Target, a DUF4325 domain-containing protein from Bacteroidota: MAILKISTDFSPFPGARYLSDGEESGQKFYEERLKQAFQDAIANGEKLTVDLDDTAGYASSFLDESFGRLAEDFTVATVLKNIEIISNDEPDWKEKILTDYIPNAPKRKKRVAA

Starting binder, a 126-residue nanobody: DVQLVESGGGLVQAGGSLRVSCAASGRTLSDYVVGWFRQAPGKEREFVAAIWFDTGATYYADSVKGRFTISRDSAKNTVYLQMNSLKPEDTAVYYCAALDIDGPIGLNNPKAYNYWGQGTQVTVSS

Predicted starting complex, target first:
């Protein structure tokens, strides 16, 4: 089982969407941690578990930039089948990741690019 | 039912370049990950690179990172493998394969792939 715990593997103080907004951004999290961890897990036929507990919390833009980009790169179907989210501190973060940020990322990408 | 046909193999000197192609028919590759594998005599089939045909996202084996580039042409339903800085150890039959994204995932496991081409020989002389 491949596990990525945000508080210890990235930051206990996740920031906003982009690197231009601060160092602990959703962009940095995706580019330096989440993308590679996901690719390595599915290359080995494993799911990636992302543990959100023990942080100061998450901006919606952080979660959208990181988990949304995962769906843009690897498709919604691939991501939903191969990711597990732990978020006991706030179950709503898990729900929004699985029901909004991942499934709706292709629609948002198209709108932003236009 | 996807049919895959590789082409573009041949003999090349070490340090040279070669591009192999994988053309698909029967169905668009939009719902597939397309992978390249290679098999040298007496060895197991080895993962080389993969591409999510719809999004263009790629994944490479460590042994080819920086030397090989996988790409696709959606209009031609075709995947390419550009091989640069070739070494004699790159000598193998190169196979393309398609993995349905709705099925079991395992990019580096040949058994996860549903459709296979017949292979094209790449020979790198020293």
């Amino acid at each position: 089982m491949a596990i990525l715990k945000i508080s210890t593997d990235f930051s206990p103080f996740p920031g906003a969407r982009y690197l231009s907004d601060g160092e602990e951004s959703g962009q940095k999290f995706y580019e330096e941690r989440l993308k590679q961890a996901f690719q390595d897990a599915i290359a080995n036929g494993e799911k990636l578990t992302v543990d959100l507990d023990d942080t100061a919390g998450y901006a919606s833009s952080f979660l959208d930039e990181s988990f949304g980009r995962l769906a843009e790169d690897f498709t919604v179907a691939t991501v939903l089948k191969n990711i597990e989210i732990i978020s006991n501190d706030e179950p709503d973060w898990k729900e929004k990741i699985l029901t909004d940020y991942i499934p709706n990322a292709p629609k948002r990408k198209k709108r932003v690019a236009a | 039912d996807v049919q895959l046909v590789e082409s573009g193999g041949g003999l090349v000197q070490a340090g040279g370049s070669l591009r192999v192609s994988c053309a698909a028919s029967g169905r668009t590759l939009s719902d597939y990950v397309v992978g390249w594998f290679r098999q040298a005599p007496g060895k197991e089939r080895e993962f080389v690179a993969a591409i999510w045909f719809d999004t263009g996202a790629t994944y490479y084996a460590d042994s080819v990172k920086g030397r090989f580039t996988i790409s696709r042409d959606s209009a031609k339903n075709t995947v390419y493998l550009q091989m640069n800085s070739l070494k004699p150890e790159d000598t193998a039959v190169y196979y393309c394969a398609a993995l349905d994204i709705d099925g079991p995932i395992g990019l580096n496991n040949p058994k996860a792939y549903n459709y296979w081409g017949q292979g094209t020989q790449v020979t790198v002389s020293s």

The site is mostly helical. The binder's CDR2 loop lies against target Gln39, Asp40, Ile42, Ala43, Asp73 and Phe74, while CDR3 meets target Ile42 to Asn44, Thr75 and Lys81. Numbering runs sequentially along each chain, following no antibody scheme.

All structures and binding changes here are computed, not measured. Each mutant is compared with the parent sequence, the best binder so far. Mutated residues belong to the binder, and the residues they contact belong to the target.

## Mutant 1

Thr55 hydrogen-bonds to target Asp73, Tyr59 to Asp40, and Gly106 grazes Ile42, Ala43 and Gly45. How does binding shift, if at all, with T55I, Y59F and G106A?

Prediction: It shifts sharply downward, and no reliable pose emerges. Two hydrogen-bonding hydroxyls disappear, but this mutant cannot separate the mutations' effects.

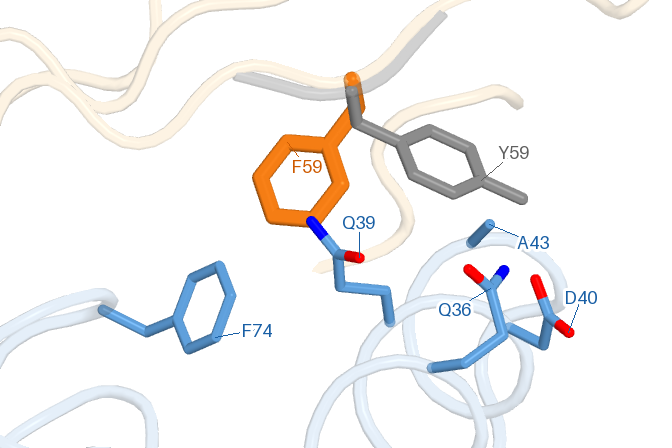
Y59F overlaid on the parent pose, with the old side chain gray, the new one orange, and target residues including Gln39 and Asp40 blue. Each close-up shows one of several predicted models, with close polar atoms joined by dashes; the discussion ignores those that don't recur across predictions.

## Mutant 2

Trp52 rests on target Ile42 and Phe74, Tyr59 on Gln39 and Ala43, and Asp102's backbone hydrogen-bonds to Lys81. Does a mutant with W52V, Y59F and D102Y outperform the parent sequence?

Prediction: No, it underperforms badly and cannot be placed with confidence. Valine may leave much of tryptophan's space empty, though the other mutations could contribute.

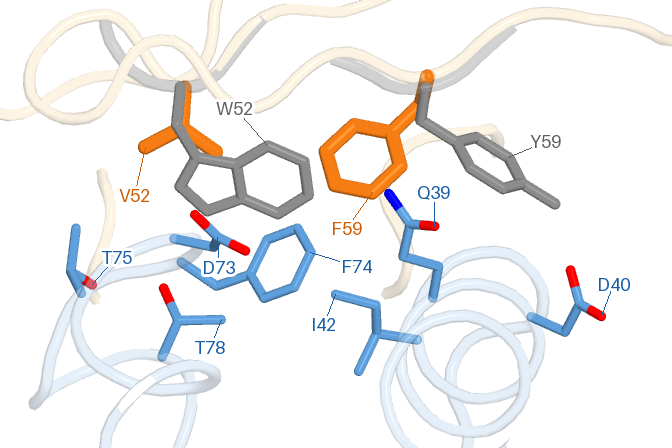
Y59F and W52V overlaid on the parent pose, near target Gln39, Ile42 and Phe74.

## Mutant 3

Tyr59 hydrogen-bonds to target Asp40, Ile101 touches Thr75, and Asn108 hydrogen-bonds to Ala43 and Asn44. What is the verdict on Y59R, I101Q and N108G?

Prediction: Strongly detrimental. With no dependable pose, contacts cannot explain the loss.

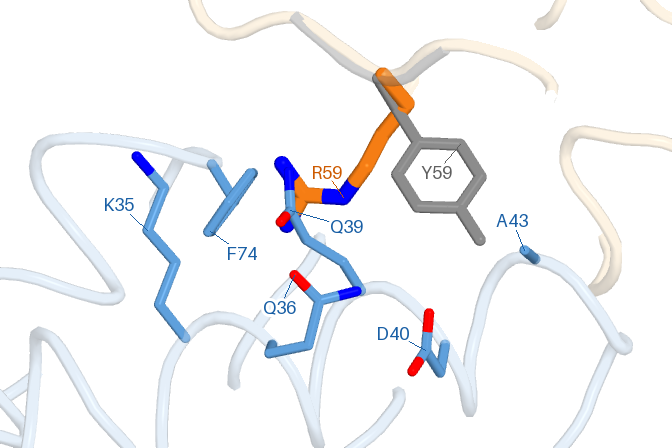
Y59R overlaid on the parent pose, near target Gln39 and Asp40.

## Mutant 4

Trp52 hydrogen-bonds to the backbone of target Phe74, Ala57 touches Asp73 and Phe74, and Asn108 bonds to Ala43 and Asn44. What happens to binding with W52F, A57M and N108L?

Prediction: Binding increases, and this becomes the parent sequence. Phe52 sits against target Ile42, Phe74 and Thr78, Met57 additionally reaches Lys35, and Leu108 keeps the backbone bond to Ala43. Broader packing seems to outweigh the lost side-chain hydrogen bonds, though no single mutation can be credited.

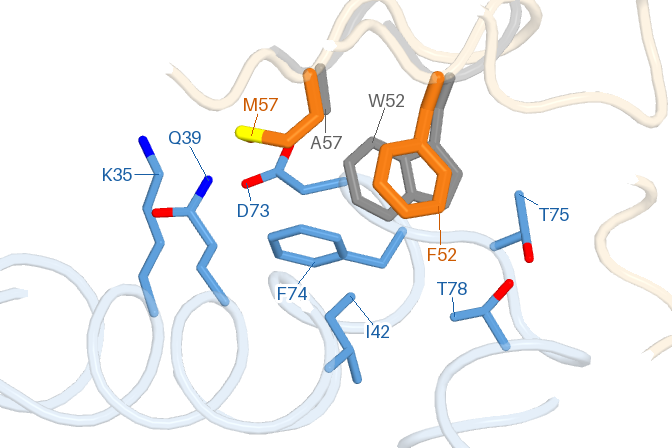
W52F and A57M beside target Lys35, Ile42, Phe74 and Thr78.

## Mutant 5

Ile101 leans on target Thr75. Would the I101A mutant outcompete the parent sequence?

Prediction: No, it would plausibly lose by a wide margin. Ala101 only brushes target Thr78, and binder Phe52 and Ile105 both lose their packing there. Isoleucine's bulk may brace these neighbours.

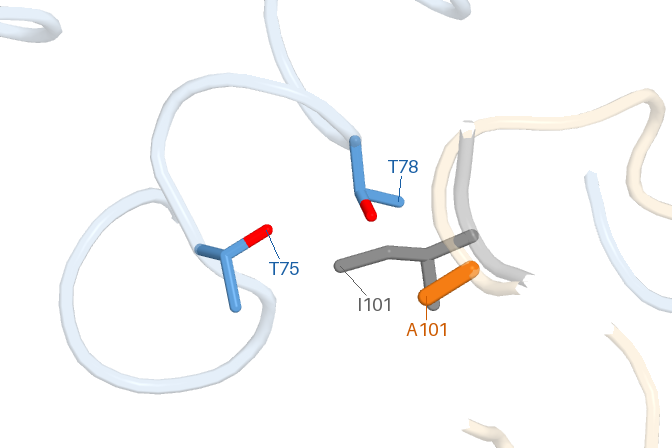
I101A beside target Thr75 and Thr78.

## Mutant 6

Tyr59 lies on target Gln39 and Ala43 and hydrogen-bonds to Asp40. How does binding shift with Y59W?

Prediction: It shifts far downward. Trp59 bonds to the backbone of target Gln39 and reaches Ile42 and Phe74, but binder Leu107 loses Ile42 and binder Ile105 loses Thr78. The larger ring probably displaces CDR3.

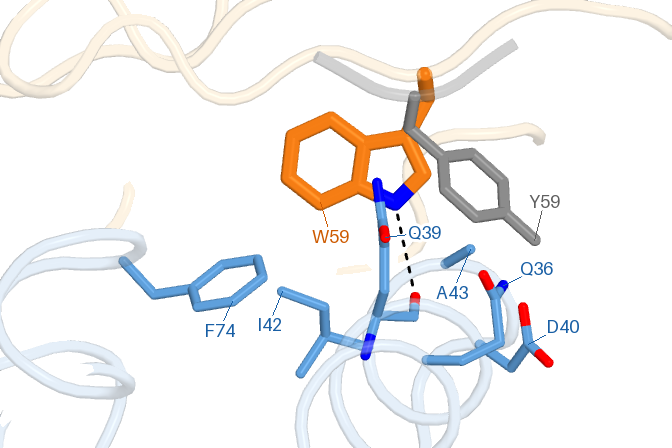
Y59W beside target Gln39, Ile42 and Phe74.

## Mutant 7

Y59Q replaces the same ring, and its hydroxyl facing target Asp40, with a flexible amide. Does this outperform the parent sequence?

Prediction: No, they perform alike, so tyrosine stays. Gln59 merely skims target Gln39 and Ala43, suggesting that neither the ring nor the Asp40 bond is essential.

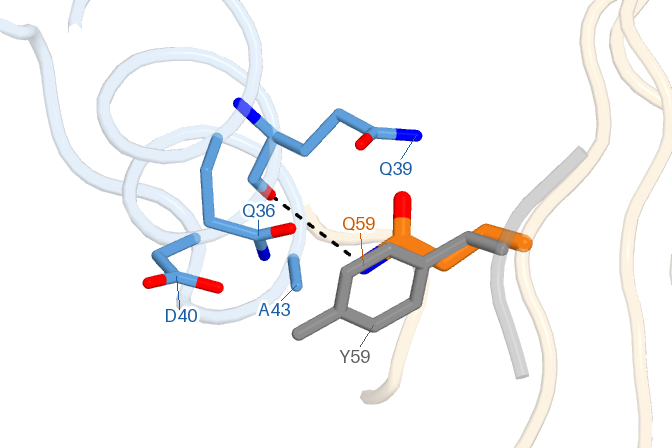
Y59Q beside target Gln39, Asp40 and Ala43.

## Mutant 8

Gly103 has only a faint contact with target Lys81. What is the verdict on G103L?

Prediction: Neutral, and it is not kept. Leu103 finds no lasting partner, so its added hydrophobic surface probably goes unused.

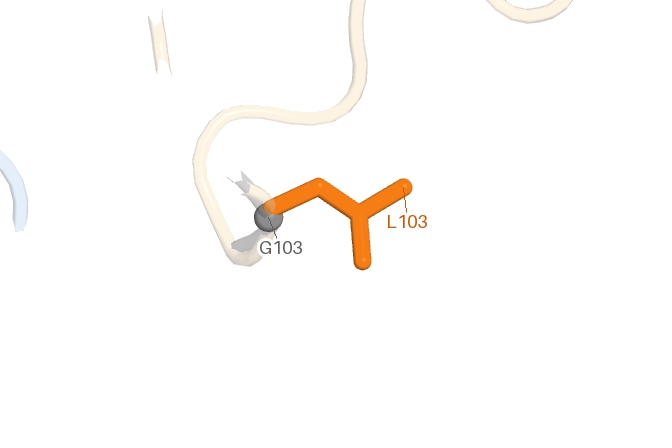
G103L, with no target residue close enough to draw.

## Mutant 9

Thr55 nestles against target Asp73 and hydrogen-bonds to its backbone. What happens to binding with T55I alone?

Prediction: Binding decreases steeply, leaving no trustworthy pose. Isoleucine is larger and lacks a hydroxyl, so it likely breaks the bond and crowds the backbone. This could also account for mutant 1.

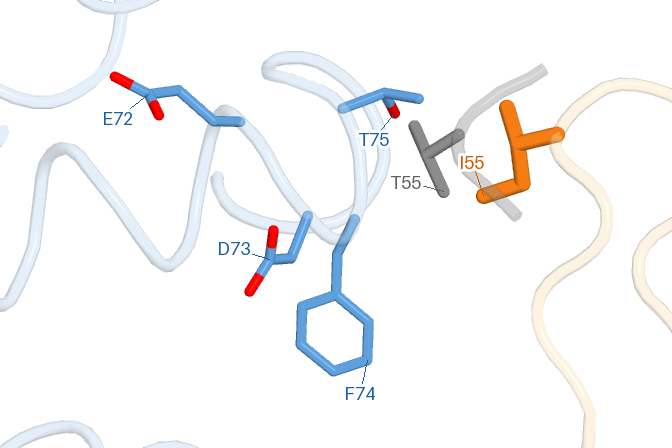
T55I beside target Glu72, Asp73 and Phe74.

## Mutant 10

Phe52 covers target Ile42, Phe74 and Thr78, Thr58's backbone bonds to Gln39, and Gly106 grazes Gly45. Would a mutant with F52H, T58V and G106N outcompete the parent sequence?

Prediction: No, plausibly it would lose. Val58 keeps the backbone bond and Asn106 settles against target Gly45, but His52 scarcely reaches Phe74 and Thr78. Weaker packing by this smaller, polar ring is a possible cause.

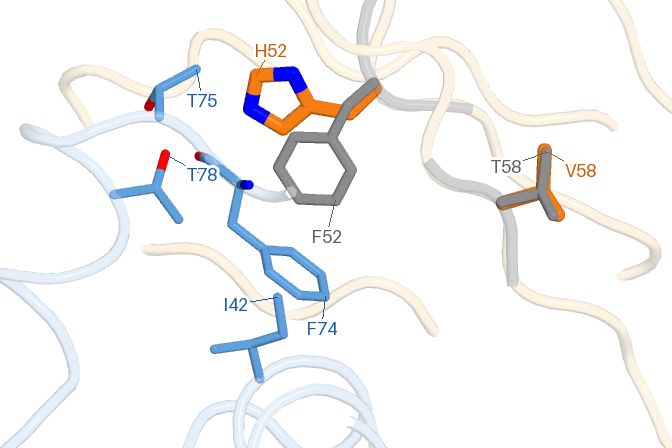
F52H and T58V, with target Ile42, Phe74 and Thr78.

## Mutant 11

Tyr59 bonds to target Asp40, Asp102's backbone to Lys81, and Leu107's backbone to Ile42 and Ala43. How does binding shift with Y59F, D102Y and L107M?

Prediction: It hardly shifts, and the parent sequence stays. Phe59 contacts target Gln39, Ile42 and Phe74, Tyr102 meets Ala77, and Met107 preserves leucine's contacts. New packing may offset the lost hydrogen bonds to target Gln39, Asp40 and Lys81.

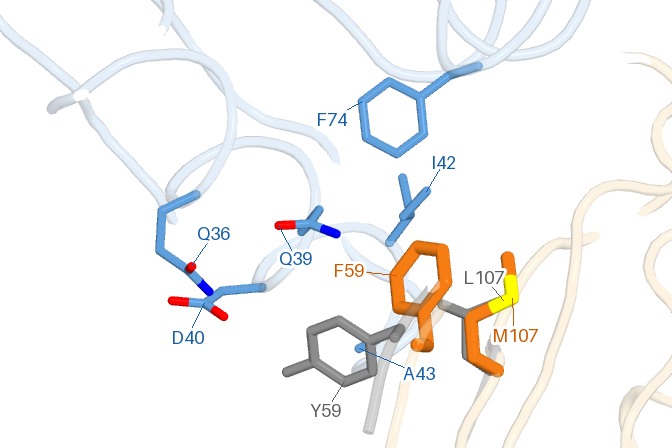
Y59F and L107M beside target Gln39, Ile42, Ala43 and Phe74.

## Mutant 12

Asp54, in CDR2, has no consistent target contact. Does the D54E mutant outperform the parent sequence?

Prediction: Yes, it outperforms and becomes the parent sequence. Glu54 carries the same charge on a longer arm and also lacks a stable partner, so contacts do not explain the gain.

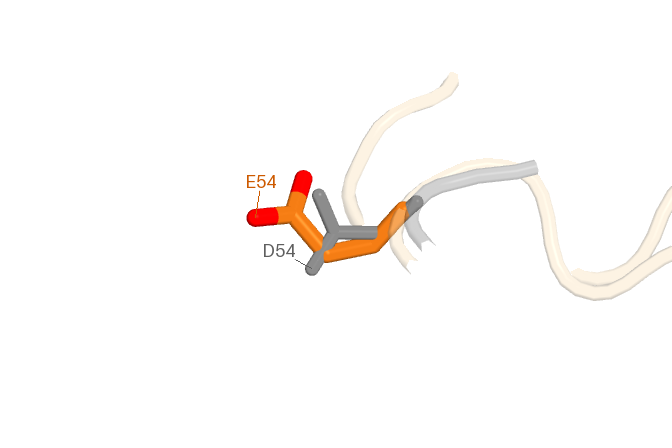
D54E, with no target residue close enough to draw.

## Mutant 13

Ile101 touches target Thr75, Ile105 touches Thr78, and Gly106 skims Ile42, Ala43 and Gly45. What is the verdict on I101F, I105M and G106E?

Prediction: Strongly detrimental, with no convincing pose. Extra bulk or charge may disturb CDR3, but the cause is unresolved.

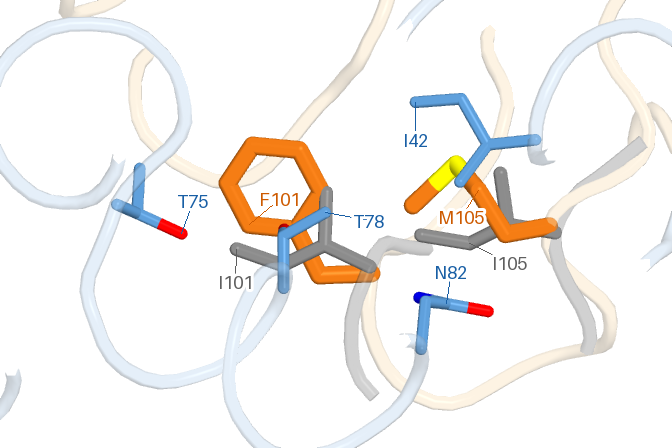
I105M and I101F beside target Ile42, Thr75 and Thr78.

## Mutant 14

Gly103 still just reaches target Lys81. What happens to binding with G103V?

Prediction: Binding decreases, and Val103 makes no persistent contact. Since leucine is tolerated here, valine's branching next to the backbone may strain the loop.

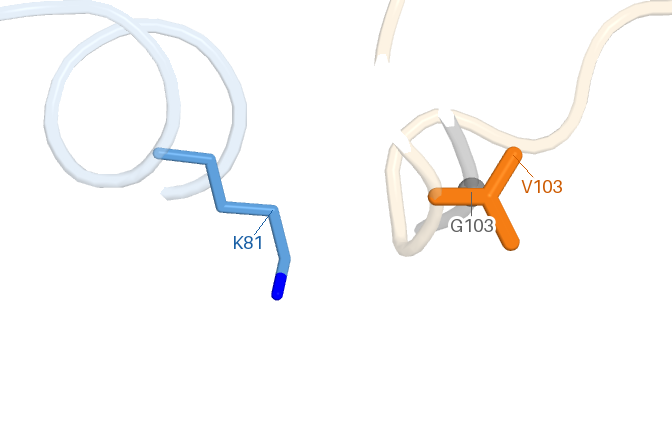
G103V near target Lys81.

## Mutant 15

Gly106 grazes target Ile42 and Ala43, Leu107 makes backbone bonds to both, and Leu108 makes one to Ala43. Would a mutant with G106R, L107F and L108R outcompete the parent sequence?

Prediction: No, it would plausibly lose heavily, and its placement is uncertain. Three larger side chains in a row may keep the two backbones from pairing.

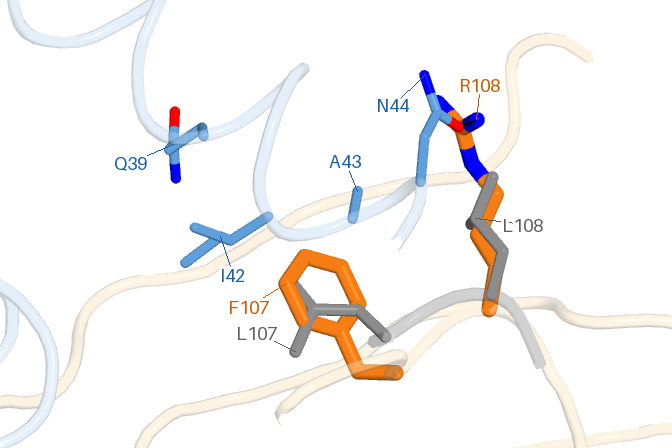
L107F and L108R beside target Ile42, Ala43 and Asn44.

## Mutant 16

Gly106 lightly touches target Ile42, Ala43 and Gly45. How does binding shift with G106S?

Prediction: It doesn't shift appreciably, so glycine stays. Ser106's contacts remain slight, now including target Asn44, and binder Ile105 gains packing against Ile42. A small side chain apparently fits without helping.

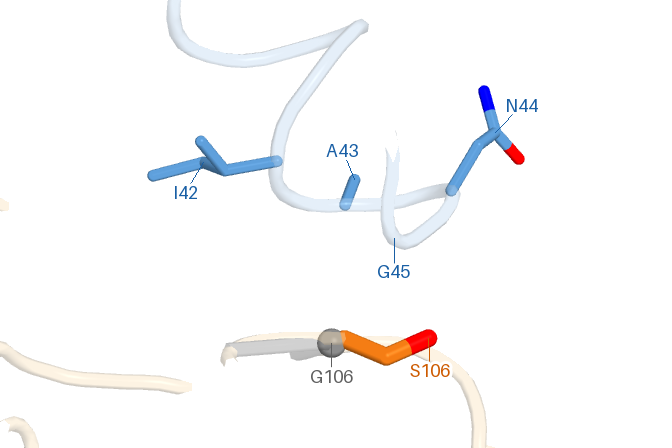
G106S beside target Ile42, Ala43, Asn44 and Gly45.

## Mutant 17

Thr58's backbone bonds to target Gln39, Gly103 brushes Lys81, and Ile105 rests on Thr78. Does a mutant with T58P, G103R and I105M outperform the parent sequence?

Prediction: Yes, it outperforms, and all three mutations carry forward. Pro58 keeps the backbone bond, Arg103 only grazes target Lys81, and Met105 lies against Ile42. Proline may stiffen CDR2 and methionine may benefit from a more hydrophobic partner, but neither effect is isolated.

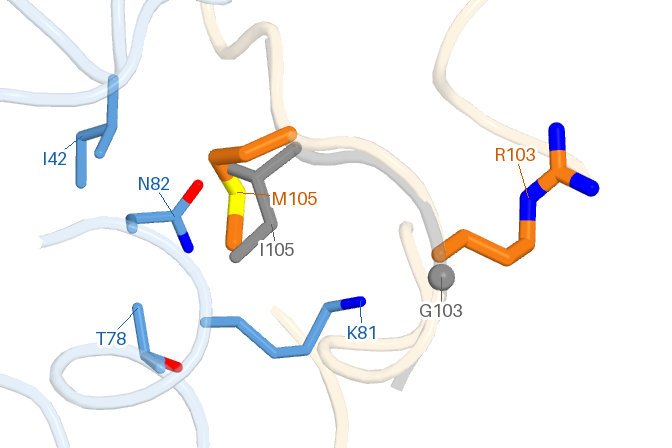
I105M and G103R near target Ile42, Thr78 and Lys81.

## Mutant 18

Phe52 sits among target Ile42, Phe74 and Thr78. What is the verdict on F52Q?

Prediction: Strongly detrimental. Gln52 hydrogen-bonds to target Thr75, Thr78 and the Phe74 backbone, and binder Thr55 and Gly106 gain contacts, but position 52 no longer packs against Ile42 or Thr78. Polar groups must shed water to bond, so they probably repay less than a buried ring.

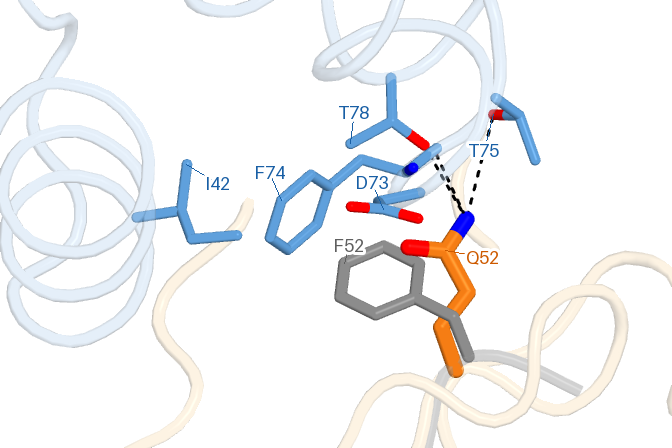
F52Q beside target Ile42, Phe74, Thr75 and Thr78.

## Mutant 19

Met57 spans target Lys35, Asp73 and Phe74, Gly106 skims Ile42, and Leu108 holds Ala43. What happens to binding with M57P, G106Q and L108F?

Prediction: Binding decreases greatly, and no pose is well supported. Proline lacks methionine's reach and may distort CDR2, though the bulkier CDR3 residues could also matter.

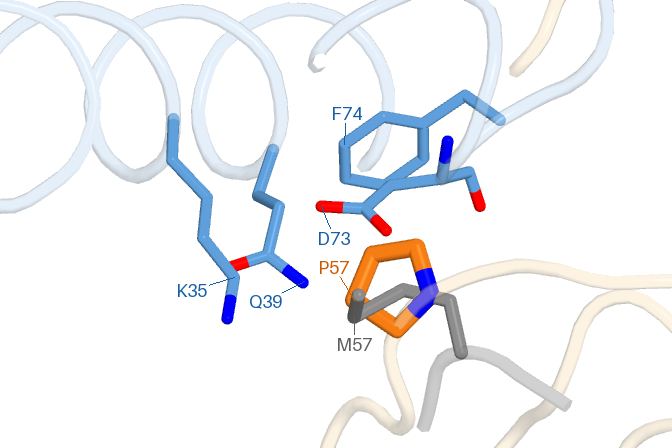
M57P overlaid on the parent pose, near target Lys35, Asp73 and Phe74.

## The resulting binder

The best design is mutant 17, predicted to bind far better than the start. It carries W52F, D54E, A57M, T58P, G103R, I105M and N108L.

Final sequence: DVQLVESGGGLVQAGGSLRVSCAASGRTLSDYVVGWFRQAPGKEREFVAAIFFETGMPYYADSVKGRFTISRDSAKNTVYLQMNSLKPEDTAVYYCAALDIDRPMGLLNPKAYNYWGQGTQVTVSS

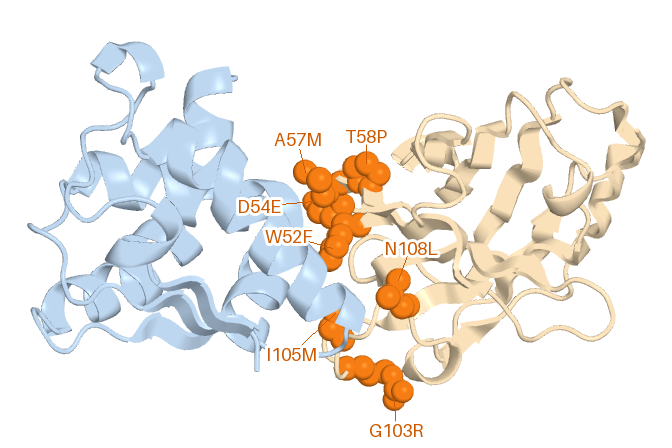
The final complex, with the target pale blue, the binder pale orange, and side chains that differ from the start as orange spheres.

## What does this target want from a binder?

The predictions favor hydrophobic packing around target Ile42 and Phe74, framed by hydrogen bonds to the target's backbone. In CDR2, that means phenylalanine at 52 and threonine's small, hydroxyl-bearing side chain at 55. Binder Met57 and Pro58 are favored as parts of combinations, and Glu54 helps for unclear reasons. Position 59 accepts tyrosine or glutamine.

In CDR3, they favor flexible nonpolar side chains at 105, 107 and 108, with backbone bonds from the last two to the target's Ile42–Ala43 stretch. Binder Ile101 is worth keeping, perhaps as a brace, although it is not among the final design's main contacts.

They disfavor polar residues at 52, isoleucine at 55, tryptophan at 59, alanine at 101 and valine at 103. Every mutant with a residue larger than serine at 106 also has weaker predicted binding, though always alongside other mutations.